The target was a catechol 2,3-dioxygenase-like lactoylglutathione lyase family enzyme from Paenibacillus: MNQMGSAAIVTSYIYIPVSDANRSGAWYAKHLGFQWNPELGQNIELRTTTGVWMFMRTDYPLPSAEDTARRPVFGLQVSDIQALHQSLQEQGQQVSAITEDEGGSIFVLTDPDGNQIEIWGGWPNLR

The starting binder was a nanobody, numbered here sequentially along its chain: QVQLVESGGGLVQPGRSLRLSCAASGYTDDILYMAWYRQAPGKQRELVASIFFDDSTKYADSVKGRFTISRDNGKNTVYLQMNSLKPEDTAVYYCNVDATDYWGQGTQVTVSS

Structure prediction before any mutation:
């Protein structure tokens, strides 16, 4: 199979609006295992162990609680959705109930600034 | 119900040392990080030092090499060891937990000959 021509996609990244990069960086590192270097300054990089990059932005508008059409900013597939949900609940974090359908299990996690993250357990035992 | 109580400030001569303490009480969640801020008259509050849940630290350039932040193991108490104090360090020092809007009264540090 040939590669995609001369304009191959190299990687992806996500911006998240935050009010304080130290609080949010520590929060994502502690609760979701993101790698974070607090010495980096304004576009503070977060990485998962699988290489997805997130950049915290203090110059973007924060999510509004009045926006009833809010959607998750991004999603994370996790290896054990039940264990993560229980751990987050025990730590007092804002999580929805787990819901299930043909696409698997999901719940919504809300970060300290109101950003919603979809947590997904992966495709059911399918193929 | 969260309280932050700073102590250990005082009047000292340049070149001397002080050790500040901050006790956080009424806080029931795990703390992500603790920090010291300072505010001189007519200036904005500025971050001085932070210590994170994994014991990593961060310092303002103006205090690197002179100040050391530390905490009790597993406790909600943070310290600031301030060595080689300069008149420019004169300020009210505040601790903060997780960048919240809760602030204590602070502790005054005055460095004067």
């Amino acid at each position: 199979m040939n590669q995609m021509g001369s304009a191959a996609i190299v990687t992806s990244y996500i911006y998240i609006p935050v009010s304080d990069a130290n609080r949010s960086g520590a929060w994502y590192a502690k609760h979701l295992g993101f790698q974070w270097n607090p010495e980096l300054g304004q576009n503070i990089e977060l990485r998962t162990t699988t290489g997805v990059w997130m950049f915290m932005r203090t110059d973007y508008p924060l999510p509004s609680a009045e926006d009833t059409a809010r959607r998750p900013v991004f999603g994370l597939q996790v290896s054990d959705i039940q264990a993560l949900h229980q751990s987050l609940q025990e730590q007092g974090q804002q999580v929805s109930a787990i819901t299930e359908d043909e696409g698997g299990s999901i719940f919504v996690l809300t970060d300290p600034d109101g950003n919603q993250i979809e947590i997904w357990g992966g495709w059911p035992n399918l193929r | 119900q969260v309280q932050l109580v700073e102590s250990g400030g005082g009047l000292v001569q340049p070149g001397r040392s002080l050790r500040l303490s901050c006790a956080a009480s009424g806080y029931t969640d795990d703390i992500l990080y603790m920090a010291w801020y300072r505010q001189a008259p007519g200036k904005q509050r500025e971050l001085v030092a932070s210590i994170f849940f994994d014991d990593s630290t961060k310092y303002a350039d103006s205090v690197k090499g002179r100040f050391t932040i530390s905490r009790d193991n597993g406790k909600n108490t943070v310290y600031l060891q301030m060595n080689s104090l300069k008149p420019e360090d004169t300020a009210v020092y505040y601790c903060n937990v997780d960048a919240t809007d809760y602030w204590g009264q602070g502790t005054q540090v005055t460095v004067s000959s």

The site combined a helical face of the target (Asn22, Arg23, Ala26, Trp27, Ala29, Lys30) with nearby loop residues, including Asp20, Trp36 and Pro38. The binder met it with Asp30, Leu32 and Tyr33 in CDR1, Phe52 and Phe53 in CDR2, and Ala99 in CDR3. All structures and binding changes were computed, not measured. Each mutant was built on and compared with the best design so far, the incumbent.

## Mutant 1: D30V

D30V looked like a step backward in predicted binding. The binder's Asp30 had formed a salt bridge with the target's Lys30, which valine cannot do. The mutant had no reliable pose, so the lost charge pairing was only a plausible cause.

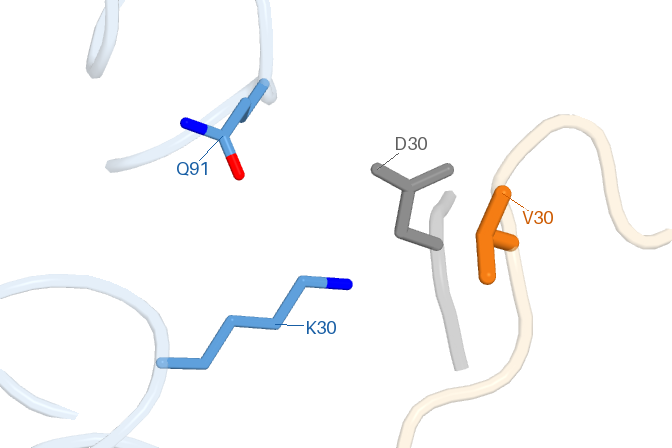
D30V overlaid on the earlier pose near target Lys30 and Gln91, with the old side chain gray, the new one orange and target residues blue. In every panel, a dashed line is a polar contact in that particular model; some don't hold up in repeat predictions, and the text doesn't count them.

## Mutant 2: A99G

With A99G, predicted affinity improved, and the substitution was kept. Ala99 had rested against the target's Asp20 and Arg23. Glycine only grazed Asp20, but the binder's Leu32 now reached Arg23. Removing a methyl group may have let the binder settle closer.

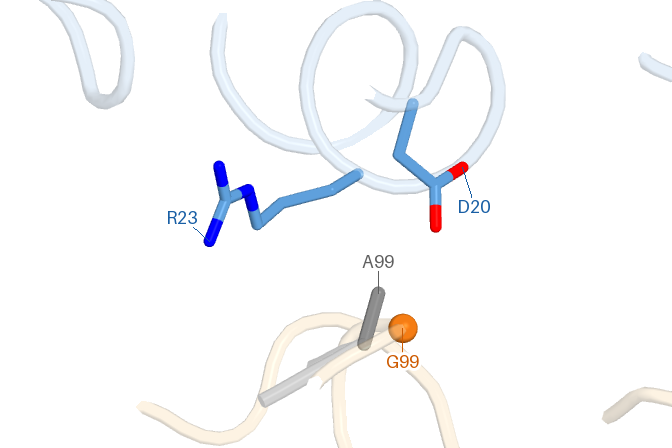
A99G beside target Asp20 and Arg23.

## Mutant 3: K58N

Once K58N was introduced in CDR2, the modelled interaction weakened, and the incumbent stayed. Lysine and asparagine both hydrogen-bonded to the backbone of the target's Pro38 and lay against Glu39, so the contacts did not explain the loss.

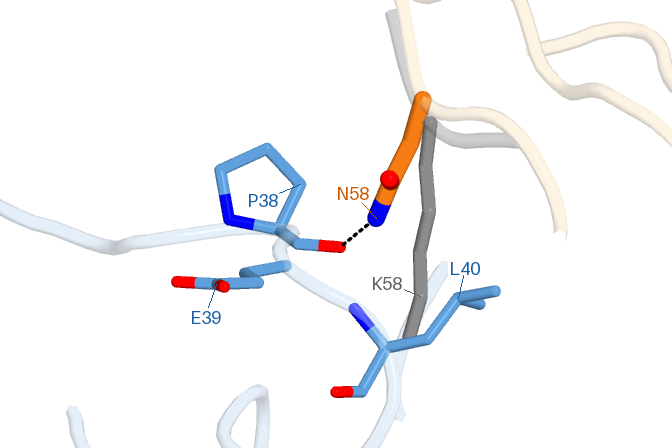
K58N beside target Pro38, Glu39 and Leu40.

## Mutant 4: S56R

The binder carrying S56R in CDR2 outperformed the incumbent in predicted binding and replaced it. Ser56 had made no lasting contact. Arginine, long and rich in hydrogen-bond donors, bonded to the backbone of the target's Trp36 and lay against Trp36 and Pro38, apparently extending the interface.

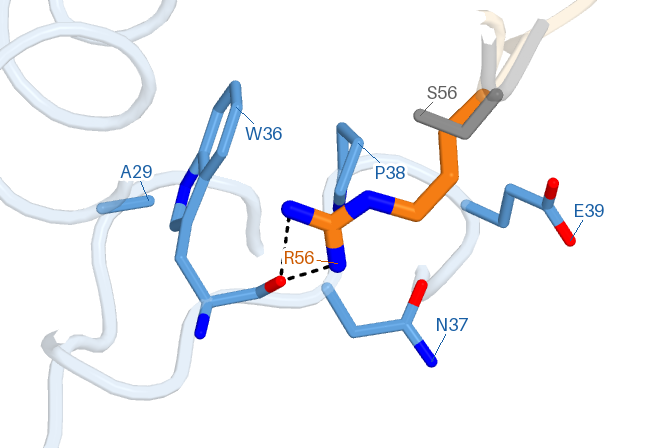
S56R beside target Trp36, Asn37, Pro38 and Glu39.

## Mutant 5: K58N with Arg56 present

K58N against the new incumbent gave the predicted advantage to the mutant, which was carried forward. In this background, Lys58 had only leaned on the target's Glu39. Asparagine hydrogen-bonded to the Pro38 backbone and touched Pro38, Glu39 and Leu40. The substitution that had lost earlier now added contacts, suggesting that its value depended on neighbouring Arg56.

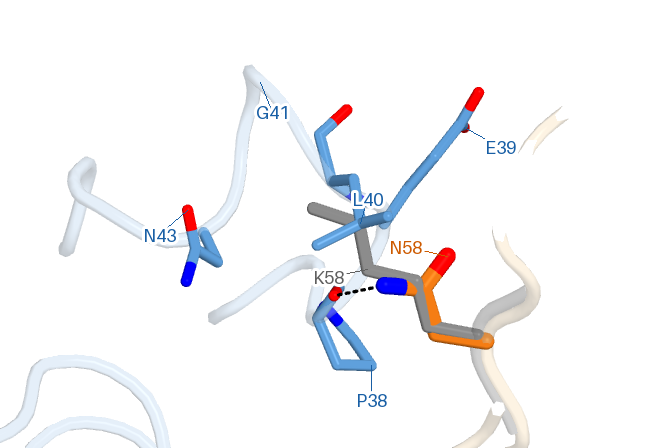
K58N beside target Pro38, Glu39 and Leu40.

## Mutant 6: L32V

With L32V, predicted binding went down sharply. Leu32 had nestled against Arg23, Ala26 and Trp27 on the target's helix. The shorter valine may have failed to reach them, though no dependable pose emerged to show it.

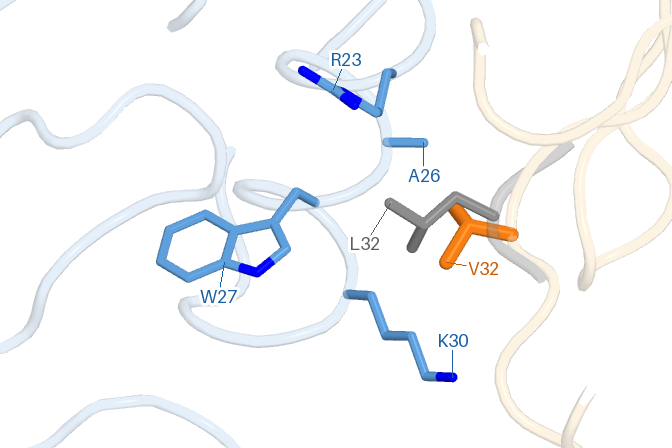
L32V overlaid on the earlier pose near target Arg23, Ala26 and Trp27.

## Mutant 7: R56L

R56L looked like a large step backward in modelled affinity. Leucine could not replace the arginine's hydrogen bond to the target's Trp36 backbone, and it only brushed Pro38. The binder's Asn58 also lost touch with the target's Leu40.

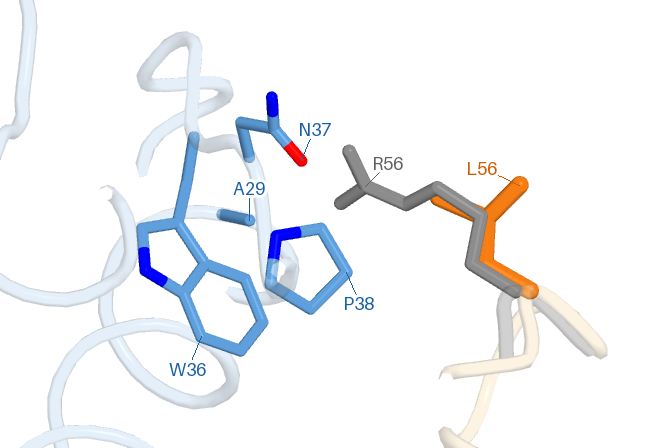
R56L beside target Trp36, Asn37 and Pro38.

## Mutant 8: L32W

For L32W, predicted affinity worsened greatly. The mutant could not be placed with confidence. An indole ring was probably too bulky for the space leucine had filled against the target's Arg23, Ala26 and Trp27.

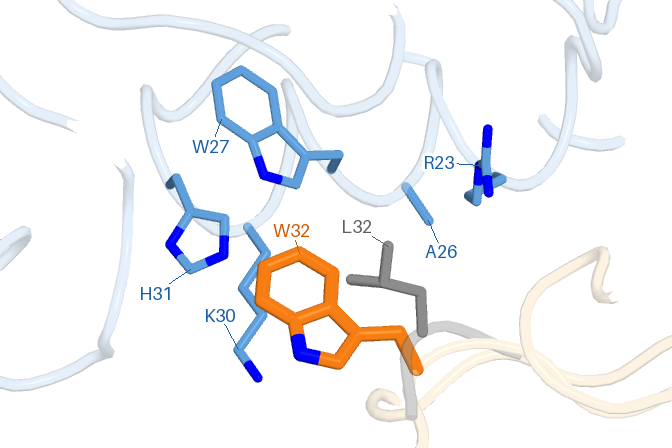
L32W overlaid on the earlier pose near target Arg23, Ala26 and Trp27.

## Mutant 9: Y33W

Once Y33W was introduced, the computed interaction weakened severely. Tyr33 had hydrogen-bonded to the target's Asp20 while lying against Asn22 and Arg23. Tryptophan kept the latter two and added Ala26 and Trp36, but lost the bond, and the pose shifted.

The binder's Leu32 left the target's Arg23, Ala26 and Trp27 for Ala29. New hydrogen bonds, from binder Tyr37 to target Asp20 and a backbone bond between binder Asp30 and target Lys30, evidently did not compensate.

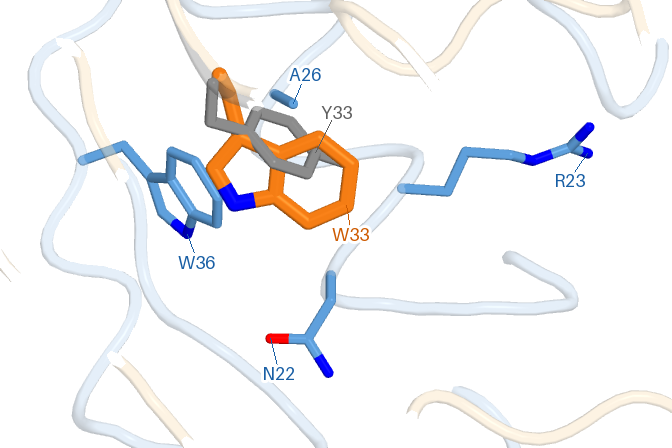
Y33W, with the old binder overlaid on the new pose, near target Asn22, Arg23, Ala26 and Trp36.

## Mutant 10: R56I

The R56I mutant fell far short of the incumbent in predicted binding. Isoleucine kept contact with the target's Pro38 but, like leucine, offered no side-chain donor to the Trp36 backbone. Hydrophobic contact alone seemed insufficient here.

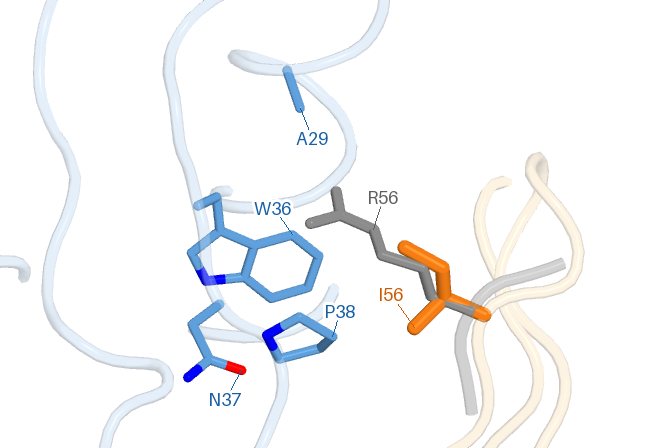
R56I beside target Trp36, Asn37 and Pro38.

## Mutant 11: N58Y

N58Y against the incumbent was roughly a tie in predicted binding, so Asn58 stayed. Tyrosine gave up the asparagine's contacts with the target's Pro38, Glu39 and Leu40, including the hydrogen bond, and touched Gly41 instead. Meanwhile, the binder's Arg56 gained contact with target Trp36 and Glu39, and binder Thr57 formed a backbone hydrogen bond with Glu39. These gains may have offset the losses.

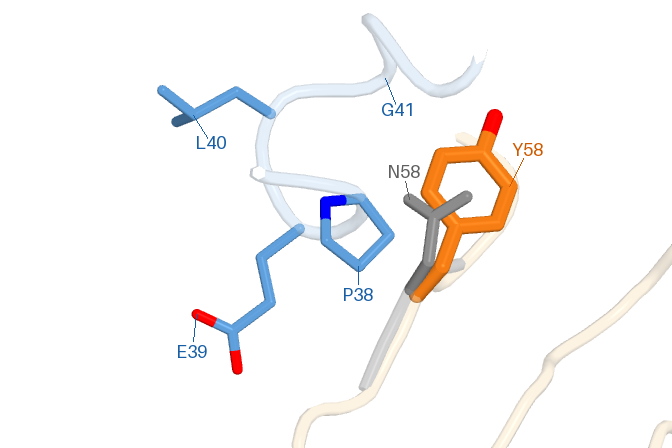
N58Y beside target Pro38, Glu39, Leu40 and Gly41.

## Mutant 12: F52Y

With F52Y, expected binding went down steeply. Both rings sat against the target's Asn22, Trp36 and Pro38, and the only contact lost was between binder Asn58 and target Leu40. That hardly accounted for so large a drop. The added hydroxyl may have been costly to bury without a partner.

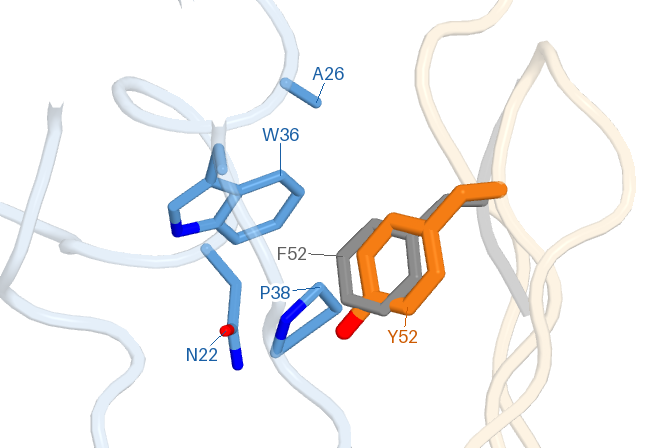
F52Y beside target Asn22, Ala26, Trp36 and Pro38.

## Mutant 13: G99V

G99V looked like a major setback for predicted affinity. Gly99 had only skimmed the target's Asp20, and valine yielded no trustworthy pose. Since glycine had also beaten alanine, this position probably lacked room for a side chain or needed glycine's backbone flexibility.

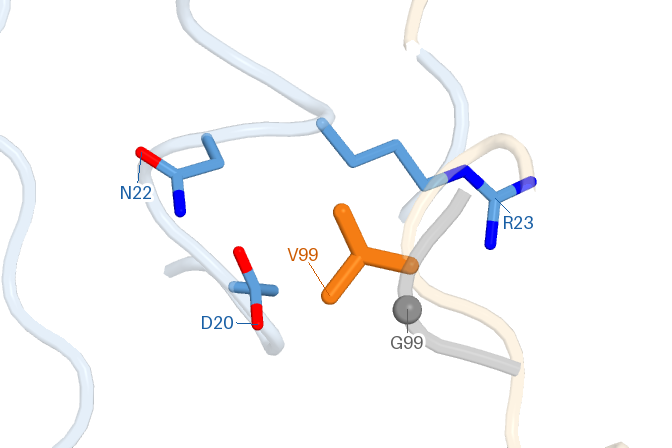
G99V overlaid on the earlier pose near target Asp20, Asn22 and Arg23.

## Mutant 14: L32M

Modelled affinity worsened greatly with L32M, and the pose was uncertain. Methionine is hydrophobic and close to leucine in size, but unbranched and more flexible. Taken with the valine and tryptophan results, this suggested that the target's Arg23, Ala26 and Trp27 favored leucine's particular shape.

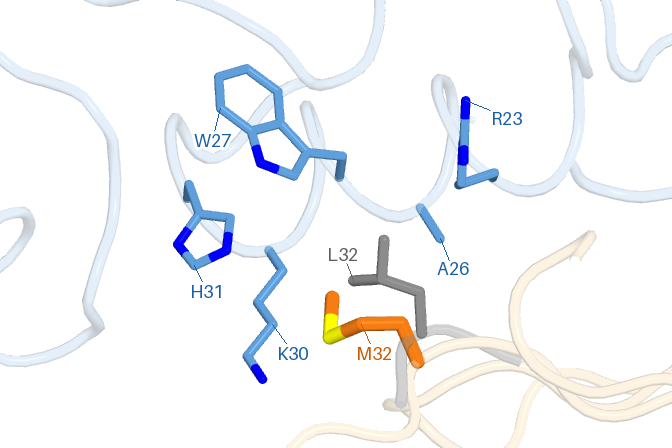
L32M overlaid on the earlier pose near target Arg23, Ala26 and Trp27.

## Mutant 15: F53M

Once F53M was introduced, the predicted interaction became far weaker. Phe53 had covered the target's Ala26, Ala29 and Lys30, and methionine gave no convincing pose. Small alanines leave a shallow helical surface that a flat, rigid ring may cover better than a flexible chain.

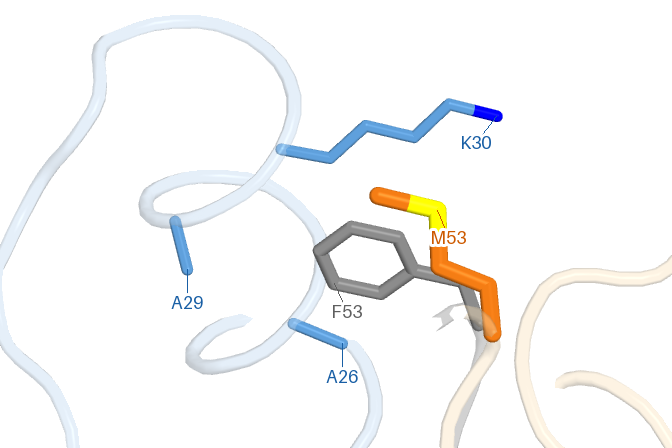
F53M overlaid on the earlier pose near target Ala26, Ala29 and Lys30.

## Mutant 16: S50R

The binder carrying S50R in CDR2 underperformed the incumbent in computed binding. Ser50 had scarcely reached the target's Asn22, whereas arginine pressed against it and made a hydrogen bond. The binder's Asp30 also gained a bond to target His31. However, binder Asn58 lost the target's Glu39 and Leu40, so the larger residue may have disturbed the fit along that loop.

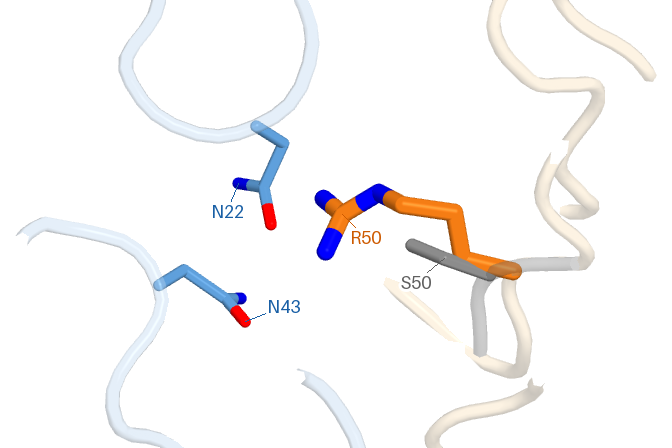
S50R beside target Asn22 and Asn43.

## Mutant 17: Y33T

Y33T against the incumbent left a large predicted advantage with the incumbent. No credible pose was found. Threonine has a hydroxyl but was probably too short to reach the target's Asp20 or cover Asn22 and Arg23. With the tryptophan result, this suggested a need for both tyrosine's ring and its hydroxyl.

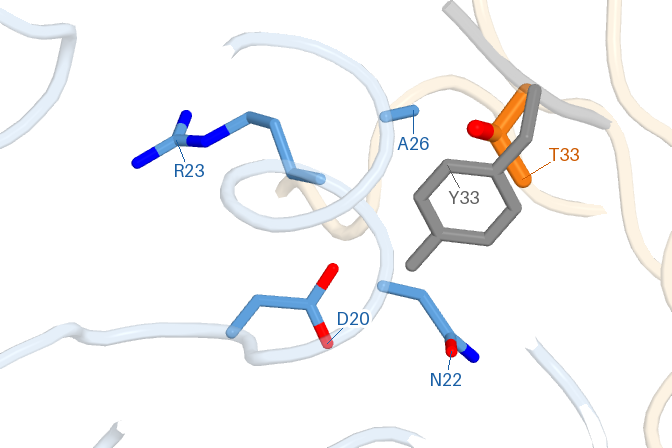
Y33T overlaid on the earlier pose near target Asp20, Asn22 and Arg23.

## The best design and what the target favored

The best design was mutant 5, which combined A99G, S56R and K58N: QVQLVESGGGLVQPGRSLRLSCAASGYTDDILYMAWYRQAPGKQRELVASIFFDDRTNYADSVKGRFTISRDNGKNTVYLQMNSLKPEDTAVYYCNVDGTDYWGQGTQVTVSS

It was predicted to bind far better than the starting nanobody, with a confidently modelled interface. That interface also included a salt bridge from the binder's framework Lys64 to target Glu39, and binder Asp98 against target Arg23. Neither binder position was varied.

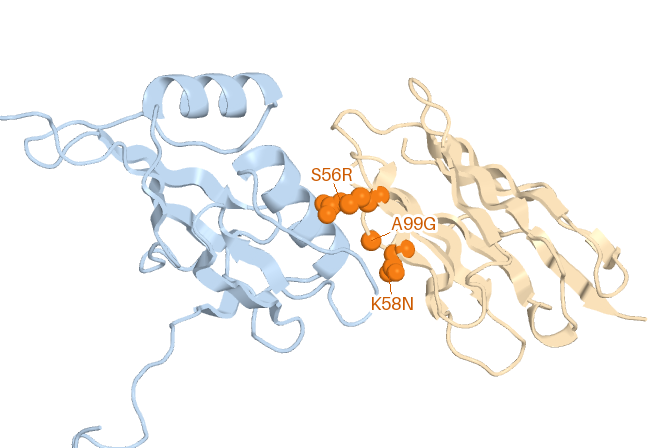
The final complex, with the target pale blue, the binder pale orange and side chains that differ from the start as orange spheres.

Along the target's helix, the predictions favored closely fitted binder side chains: leucine at 32 against Arg23, Ala26 and Trp27, and phenylalanine at 53 over Ala26, Ala29 and Lys30. They also favored aspartate at 30 to pair with the target's Lys30, tyrosine at 33 to bond with its Asp20, and glycine at 99 beside that same aspartate.

Along the target's Trp36 to Leu40 loop, they favored phenylalanine at binder position 52 and arginine at 56, where a long donor could reach the target's backbone. With Arg56 present, asparagine at 58 was preferred to lysine, and tyrosine did about as well.

The predictions argued against aliphatic replacements at binder positions 30 and 56, added bulk at 50 and 99, a hydroxyl on the ring at 52, and reshaping 32, 33 or 53, even with chemically similar residues.